# Nanobody variants against a Campylobacterota thioredoxin

Target, thioredoxin from Campylobacterota: MSLEELQTKIATSEGVLLYFWGDNCNVCEALRPKIKEAFDSYFPKIEQIYLNAKENMEISAHYSVFSIPTMIVFLDGKEFTKASRNISIEQLIAQVDRPYSMMFEEDI

Starting nanobody (VHH): QLQLVESGGGLVQAGGSMRLSCAASGSISLYVMGWHRQAPGKQRELVAAIVFGQTLYDDSVKGRFTISRDNTKNTVYLQMNSLKVEDTAVYYCARREVGRMKYDYWGQGTQVTVSS

The site was mostly helical, with a nonpolar patch (target Tyr42, Phe43, Ile93 and Ala94) beside charged residues (target Glu90, Asp97, Arg98 and Glu105). The nanobody met it mainly through CDR2 and CDR3. Numbering is sequential along each chain, and every swap is in the binder. All structures and outcomes here were computed, and none was checked by experiment.

## 1. Phe52Val and Arg96Tyr

Binder Phe52 in CDR2 lay against target Glu90 and Ile93, and Arg96 in CDR3 formed a salt bridge with target Asp97. With both swapped, predicted affinity decreased, and the start was kept. No reliable pose emerged. Losing the ring, the charge or both may have been responsible.

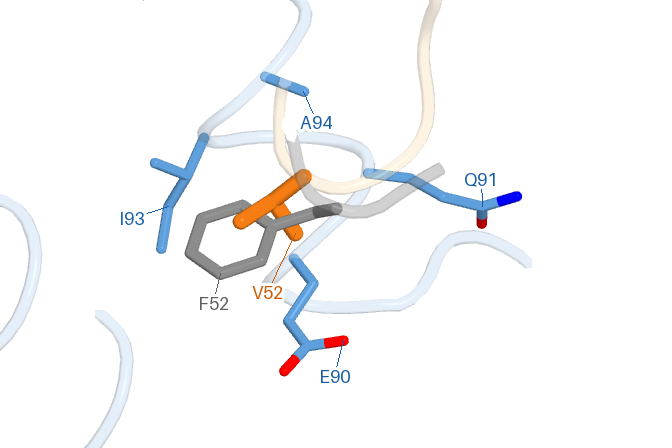
Phe52Val laid onto the earlier pose, with the old side chain gray, the new one orange, and target Glu90, Gln91, Ile93 and Ala94 blue. Dashes in these pictures mark polar contacts in a single prediction; only those that persist from model to model count as bonds in the text.

## 2. Val51Ile and Arg100Ser

Binder Val51 in CDR2 rested on target Ala94, while Arg100 in CDR3 made a backbone hydrogen bond to target Ser101. The pair was predicted to be deleterious and was dropped. The pose was uncertain, so contacts could not explain the result.

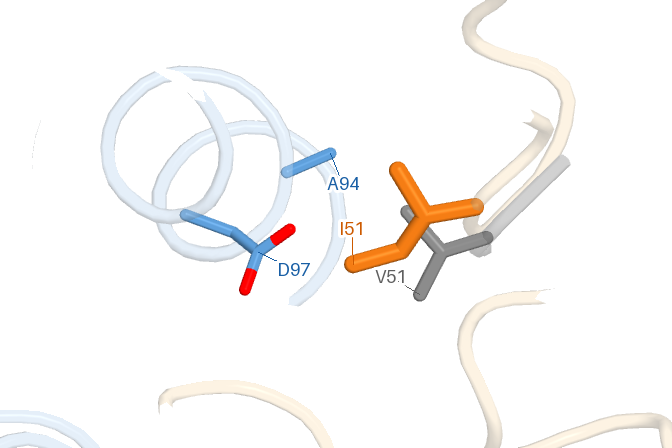
Val51Ile beside target Ala94 and Asp97.

## 3. Val98Ile

Binder Val98 in CDR3 sat against target Tyr42, Phe43 and Asp97. Computed binding went up, making this the best design so far. Isoleucine kept those contacts and also reached target Ile93, so its extra carbon probably filled the nonpolar patch more completely.

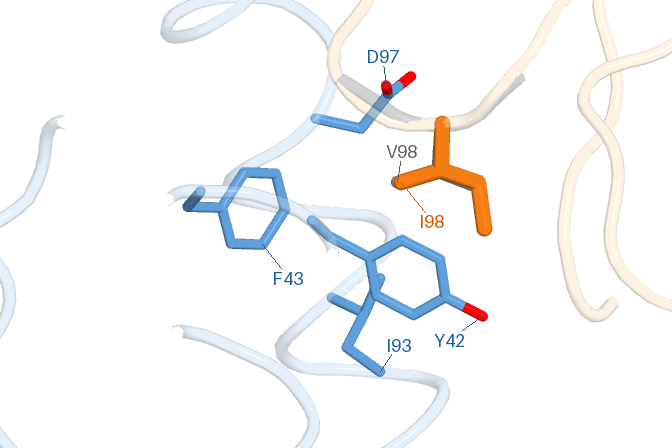
Val98Ile among target Tyr42, Phe43, Ile93 and Asp97.

## 4. Val32Tyr and Ile98Phe

Binder Val32 in CDR1 only grazed target Asp97, and binder Ile98 occupied the nonpolar patch. This was a far poorer predicted binder than design 3. It could not be placed reliably, perhaps because one or both rings crowded the interface.

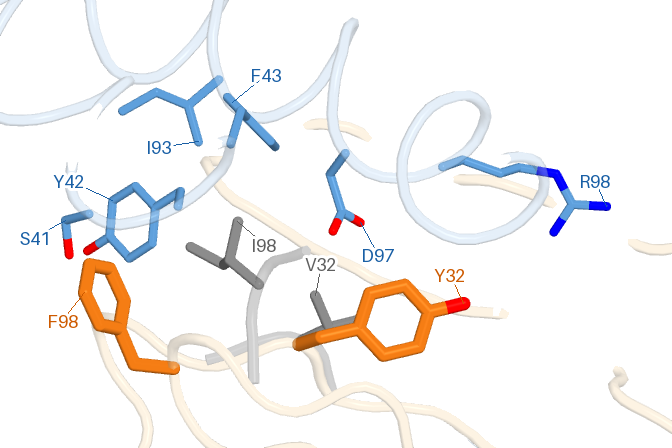
Ile98Phe and Val32Tyr laid onto the earlier pose, with target Ser41, Tyr42, Phe43, Ile93, Asp97 and Arg98.

## 5. Gln54Ser and Leu56Asp

In binder CDR2, Gln54 touched target Ala94 and Leu56 leaned on target Arg98. Predicted affinity increased, and both swaps were carried forward with Ile98.

Asp56 stayed against target Arg98 and added a salt bridge to it, while Ser54 only brushed target Ala94. Binder Arg100 lost its backbone hydrogen bond to target Ser101. The new charge pair plausibly outweighed these losses, though neither swap was tried alone.

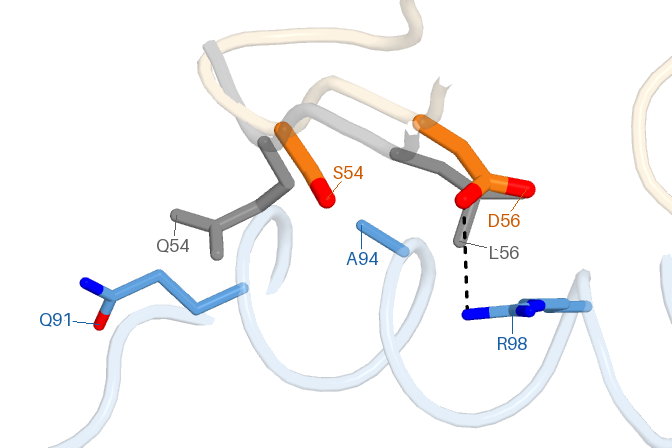
Leu56Asp and Gln54Ser near target Gln91, Ala94 and Arg98.

## 6. Phe52Arg and Met101Asn

Binder Phe52 covered target Glu90 and Ile93, and Met101 in CDR3 touched target Glu105. Computed binding went down sharply from design 5, and no dependable pose was found. Both swaps made a nonpolar side chain polar, and either could have spoiled the packing.

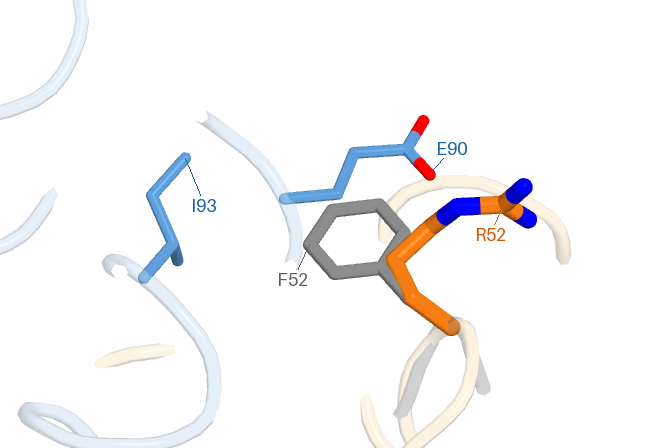
Phe52Arg laid onto the earlier pose, with target Glu90 and Ile93.

## 7. Ile98Tyr

Binder Ile98 contacted target Tyr42, Phe43, Ile93 and Asp97. Tyrosine was predicted to be strongly deleterious, so isoleucine stayed. The pose was unresolved, but a rigid ring with a hydroxyl was probably too large for a space that suited valine and isoleucine.

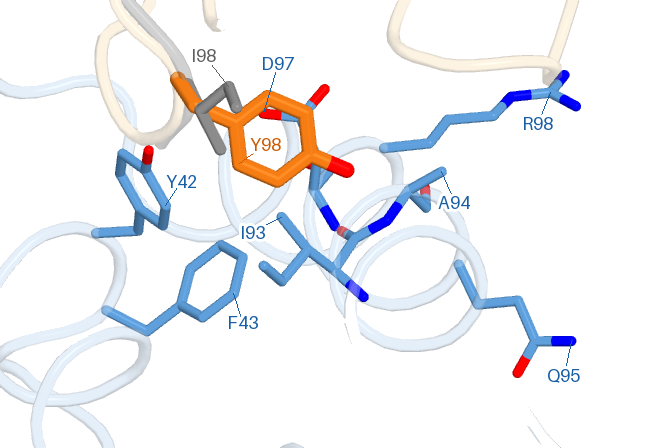
Ile98Tyr laid onto the earlier pose, with target Tyr42, Phe43, Ile93, Ala94, Gln95, Asp97 and Arg98.

## 8. Leu30Ile

Binder Leu30 in CDR1 had no consistent contact with the target. The swap was predicted to be neutral, and design 5 remained the best design so far. Isoleucine made no lasting contact either, which likely explains why it mattered so little.

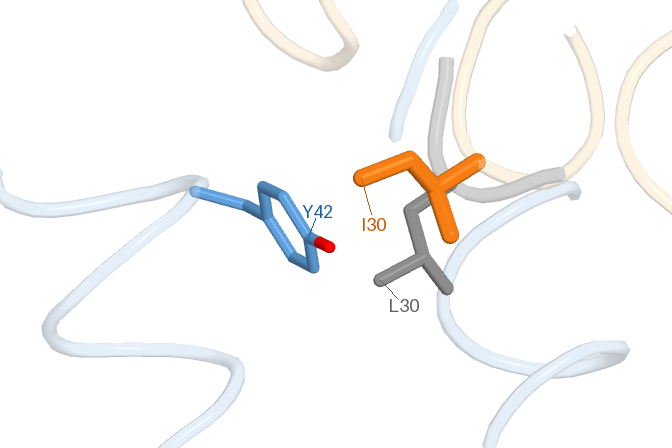
Leu30Ile shown with target Tyr42.

## 9. Val51Phe and Arg100Tyr

Binder Val51 sat on target Ala94, and binder Arg100 now lay against target Ile108. Predicted affinity was much lower, and the pair was discarded.

The nanobody took a different pose, with Phe51 on target Met57, Ser60, Ala61 and Phe66, and its Tyr100 skimming target Asp23, Asn24 and Ile68. One or both rings may have fitted the original site poorly.

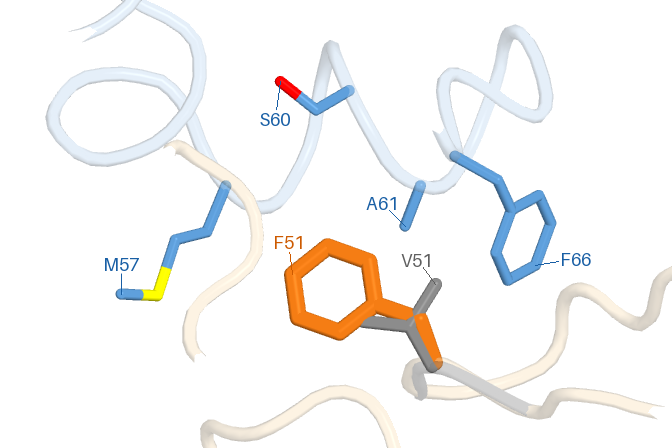
Val51Phe with the old binder laid onto the new pose, near target Met57, Ser60, Ala61 and Phe66.

## 10. Arg96Gly and Ile98Phe

Binder Arg96 paired with target Asp97, next to the patch filled by binder Ile98. Computed binding fell far below that of design 5, with no trustworthy pose. Glycine cannot keep the salt bridge and phenylalanine may have overfilled the patch, but their effects could not be separated.

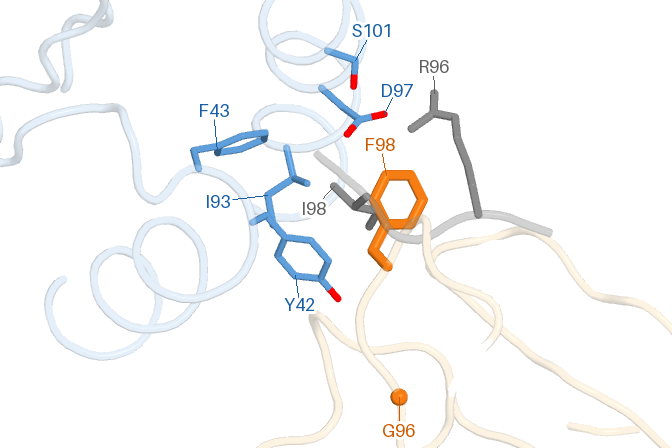
Ile98Phe and Arg96Gly with target Tyr42, Phe43, Ile93, Asp97 and Ser101.

## 11. Phe52Asp

The ring of binder Phe52 rested on target Glu90 and Ile93. Predicted affinity decreased steeply, and phenylalanine was retained. Although the pose was uncertain, aspartate probably gave up nonpolar packing on Ile93 and brought a repelling charge toward Glu90.

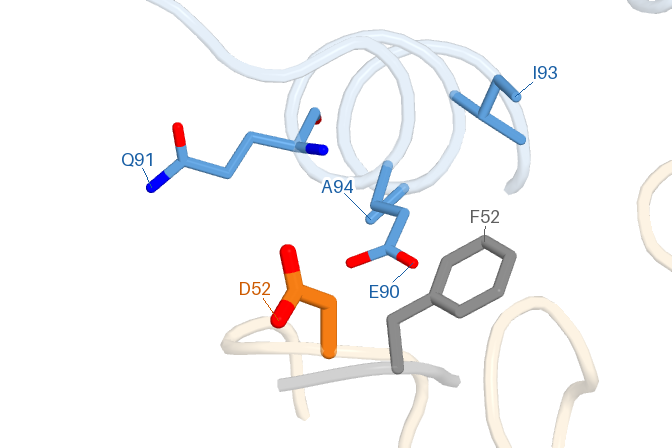
Phe52Asp beside target Glu90, Gln91, Ile93 and Ala94.

## 12. Phe52Arg and Met101Lys

Binder Phe52 still met target Glu90 and Ile93, and binder Met101 met target Glu105. The result was a much poorer predicted binder than design 5 and had no settled pose. Placing positive charges near these glutamates apparently did not make up for the packing removed.

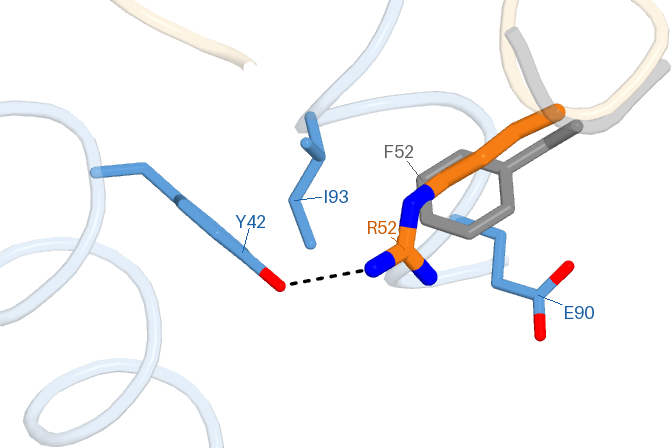
Phe52Arg near target Tyr42, Glu90 and Ile93.

## 13. Val32Leu and Ile98Leu

Binder Val32 lightly touched target Asp97, while binder Ile98 filled the nonpolar patch. Together the swaps were predicted to be strongly deleterious, and neither was kept. No reliable pose was obtained. Both side chains stayed aliphatic, which suggests that size or branching mattered at one position or both.

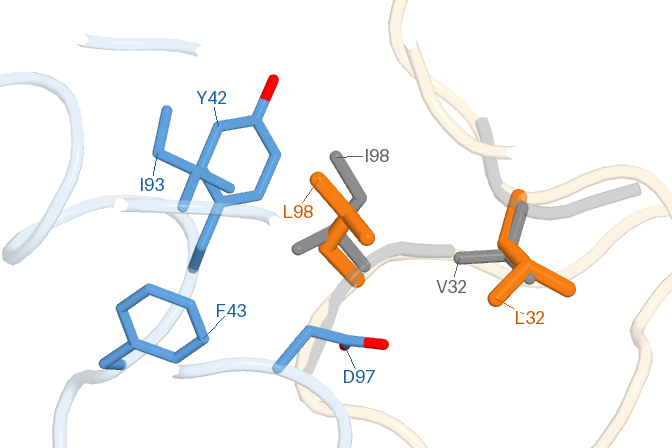
Ile98Leu and Val32Leu with target Tyr42, Phe43, Ile93 and Asp97.

## 14. Arg100Lys and Lys102Arg

In binder CDR3, Arg100 lay on target Ile108 and Lys102 had no regular partner. Predicted affinity was higher, and this became the best design so far. Lys100 only grazed target Ser101 and Asp107, and Arg102 brushed the same aspartate. Charge attraction may have helped, but such faint contacts do not explain the gain well.

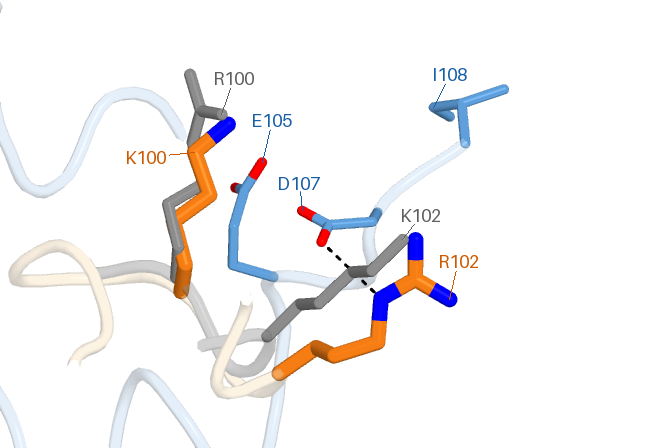
Arg100Lys and Lys102Arg near target Glu105, Asp107 and Ile108.

## 15. Phe52Trp and Arg102Ala

Binder Phe52 pressed on target Glu90 and Ile93, and binder Arg102 just reached target Asp107. Computed binding went down greatly, so design 14 stood. Tryptophan touched the same residues as phenylalanine, while alanine had no lasting contact. An awkward fit of the larger ring or the lost charge could be responsible, and the contacts did not settle which.

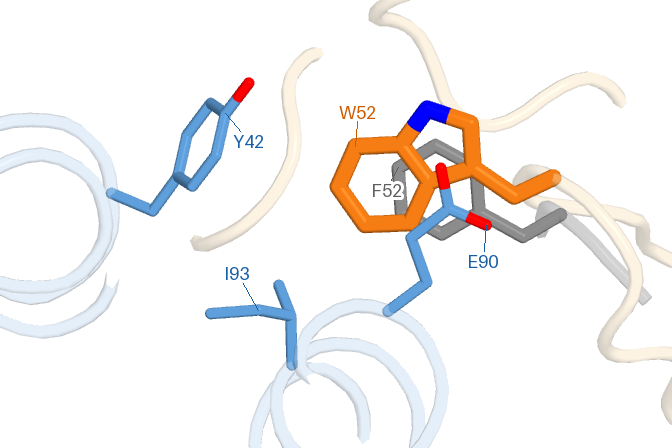
Phe52Trp beside target Tyr42, Glu90 and Ile93.

## 16. Met101Pro

In design 14, binder Met101 lay against target Glu106. Proline was predicted to be beneficial and was kept. It settled against target Phe104 and Glu105. Contact with the aromatic side chain may have helped, as may proline's stiffening of CDR3.

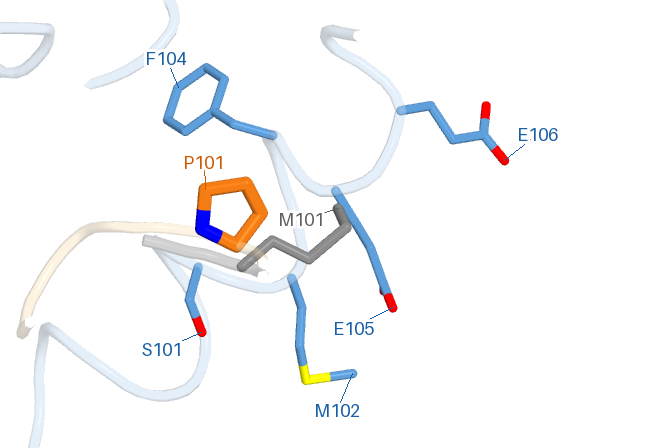
Met101Pro with target Ser101, Met102, Phe104, Glu105 and Glu106.

## The final design and what the predictions favor

Design 16 was the best overall, with far higher predicted affinity than the start and a confidently modelled interface. It carried Gln54Ser, Leu56Asp, Val98Ile, Arg100Lys, Met101Pro and Lys102Arg.

Final sequence: QLQLVESGGGLVQAGGSMRLSCAASGSISLYVMGWHRQAPGKQRELVAAIVFGSTDYDDSVKGRFTISRDNTKNTVYLQMNSLKVEDTAVYYCARREIGKPRYDYWGQGTQVTVSS

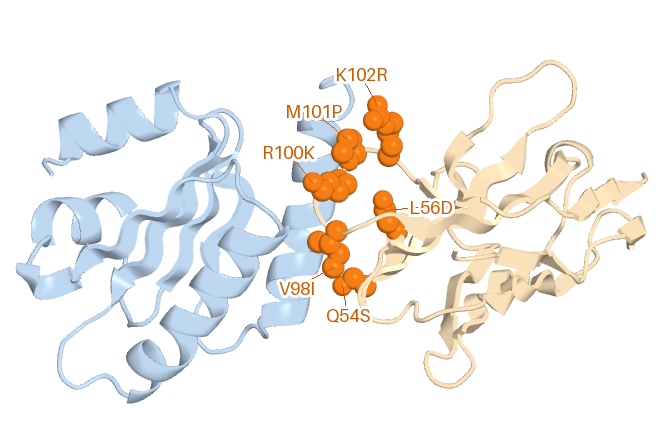
The final complex, with the target pale blue, the binder pale orange and side chains that differ from the start as orange spheres.

The predictions favor a closely fitted nonpolar core: binder Ile98 against target Tyr42, Phe43, Ile93 and Asp97, binder Phe52 over target Glu90 and Ile93, and a small binder Val51 on target Ala94. Around it they favor complementary charges, with binder Arg96 on target Asp97 and binder Asp56 on target Arg98. Binder Gly99 adds a backbone hydrogen bond to target Asp97. Further along CDR3, they favor Pro101 against target Phe104 and Glu105, flanked by binder Lys100 and Arg102.

They disfavor tyrosine at binder position 98 and aspartate at 52, each tried alone. Combined swaps also suggest, less firmly, avoiding other replacements for Phe52, phenylalanine or leucine at 98, larger residues at 32 or 51, and the loss of Arg96.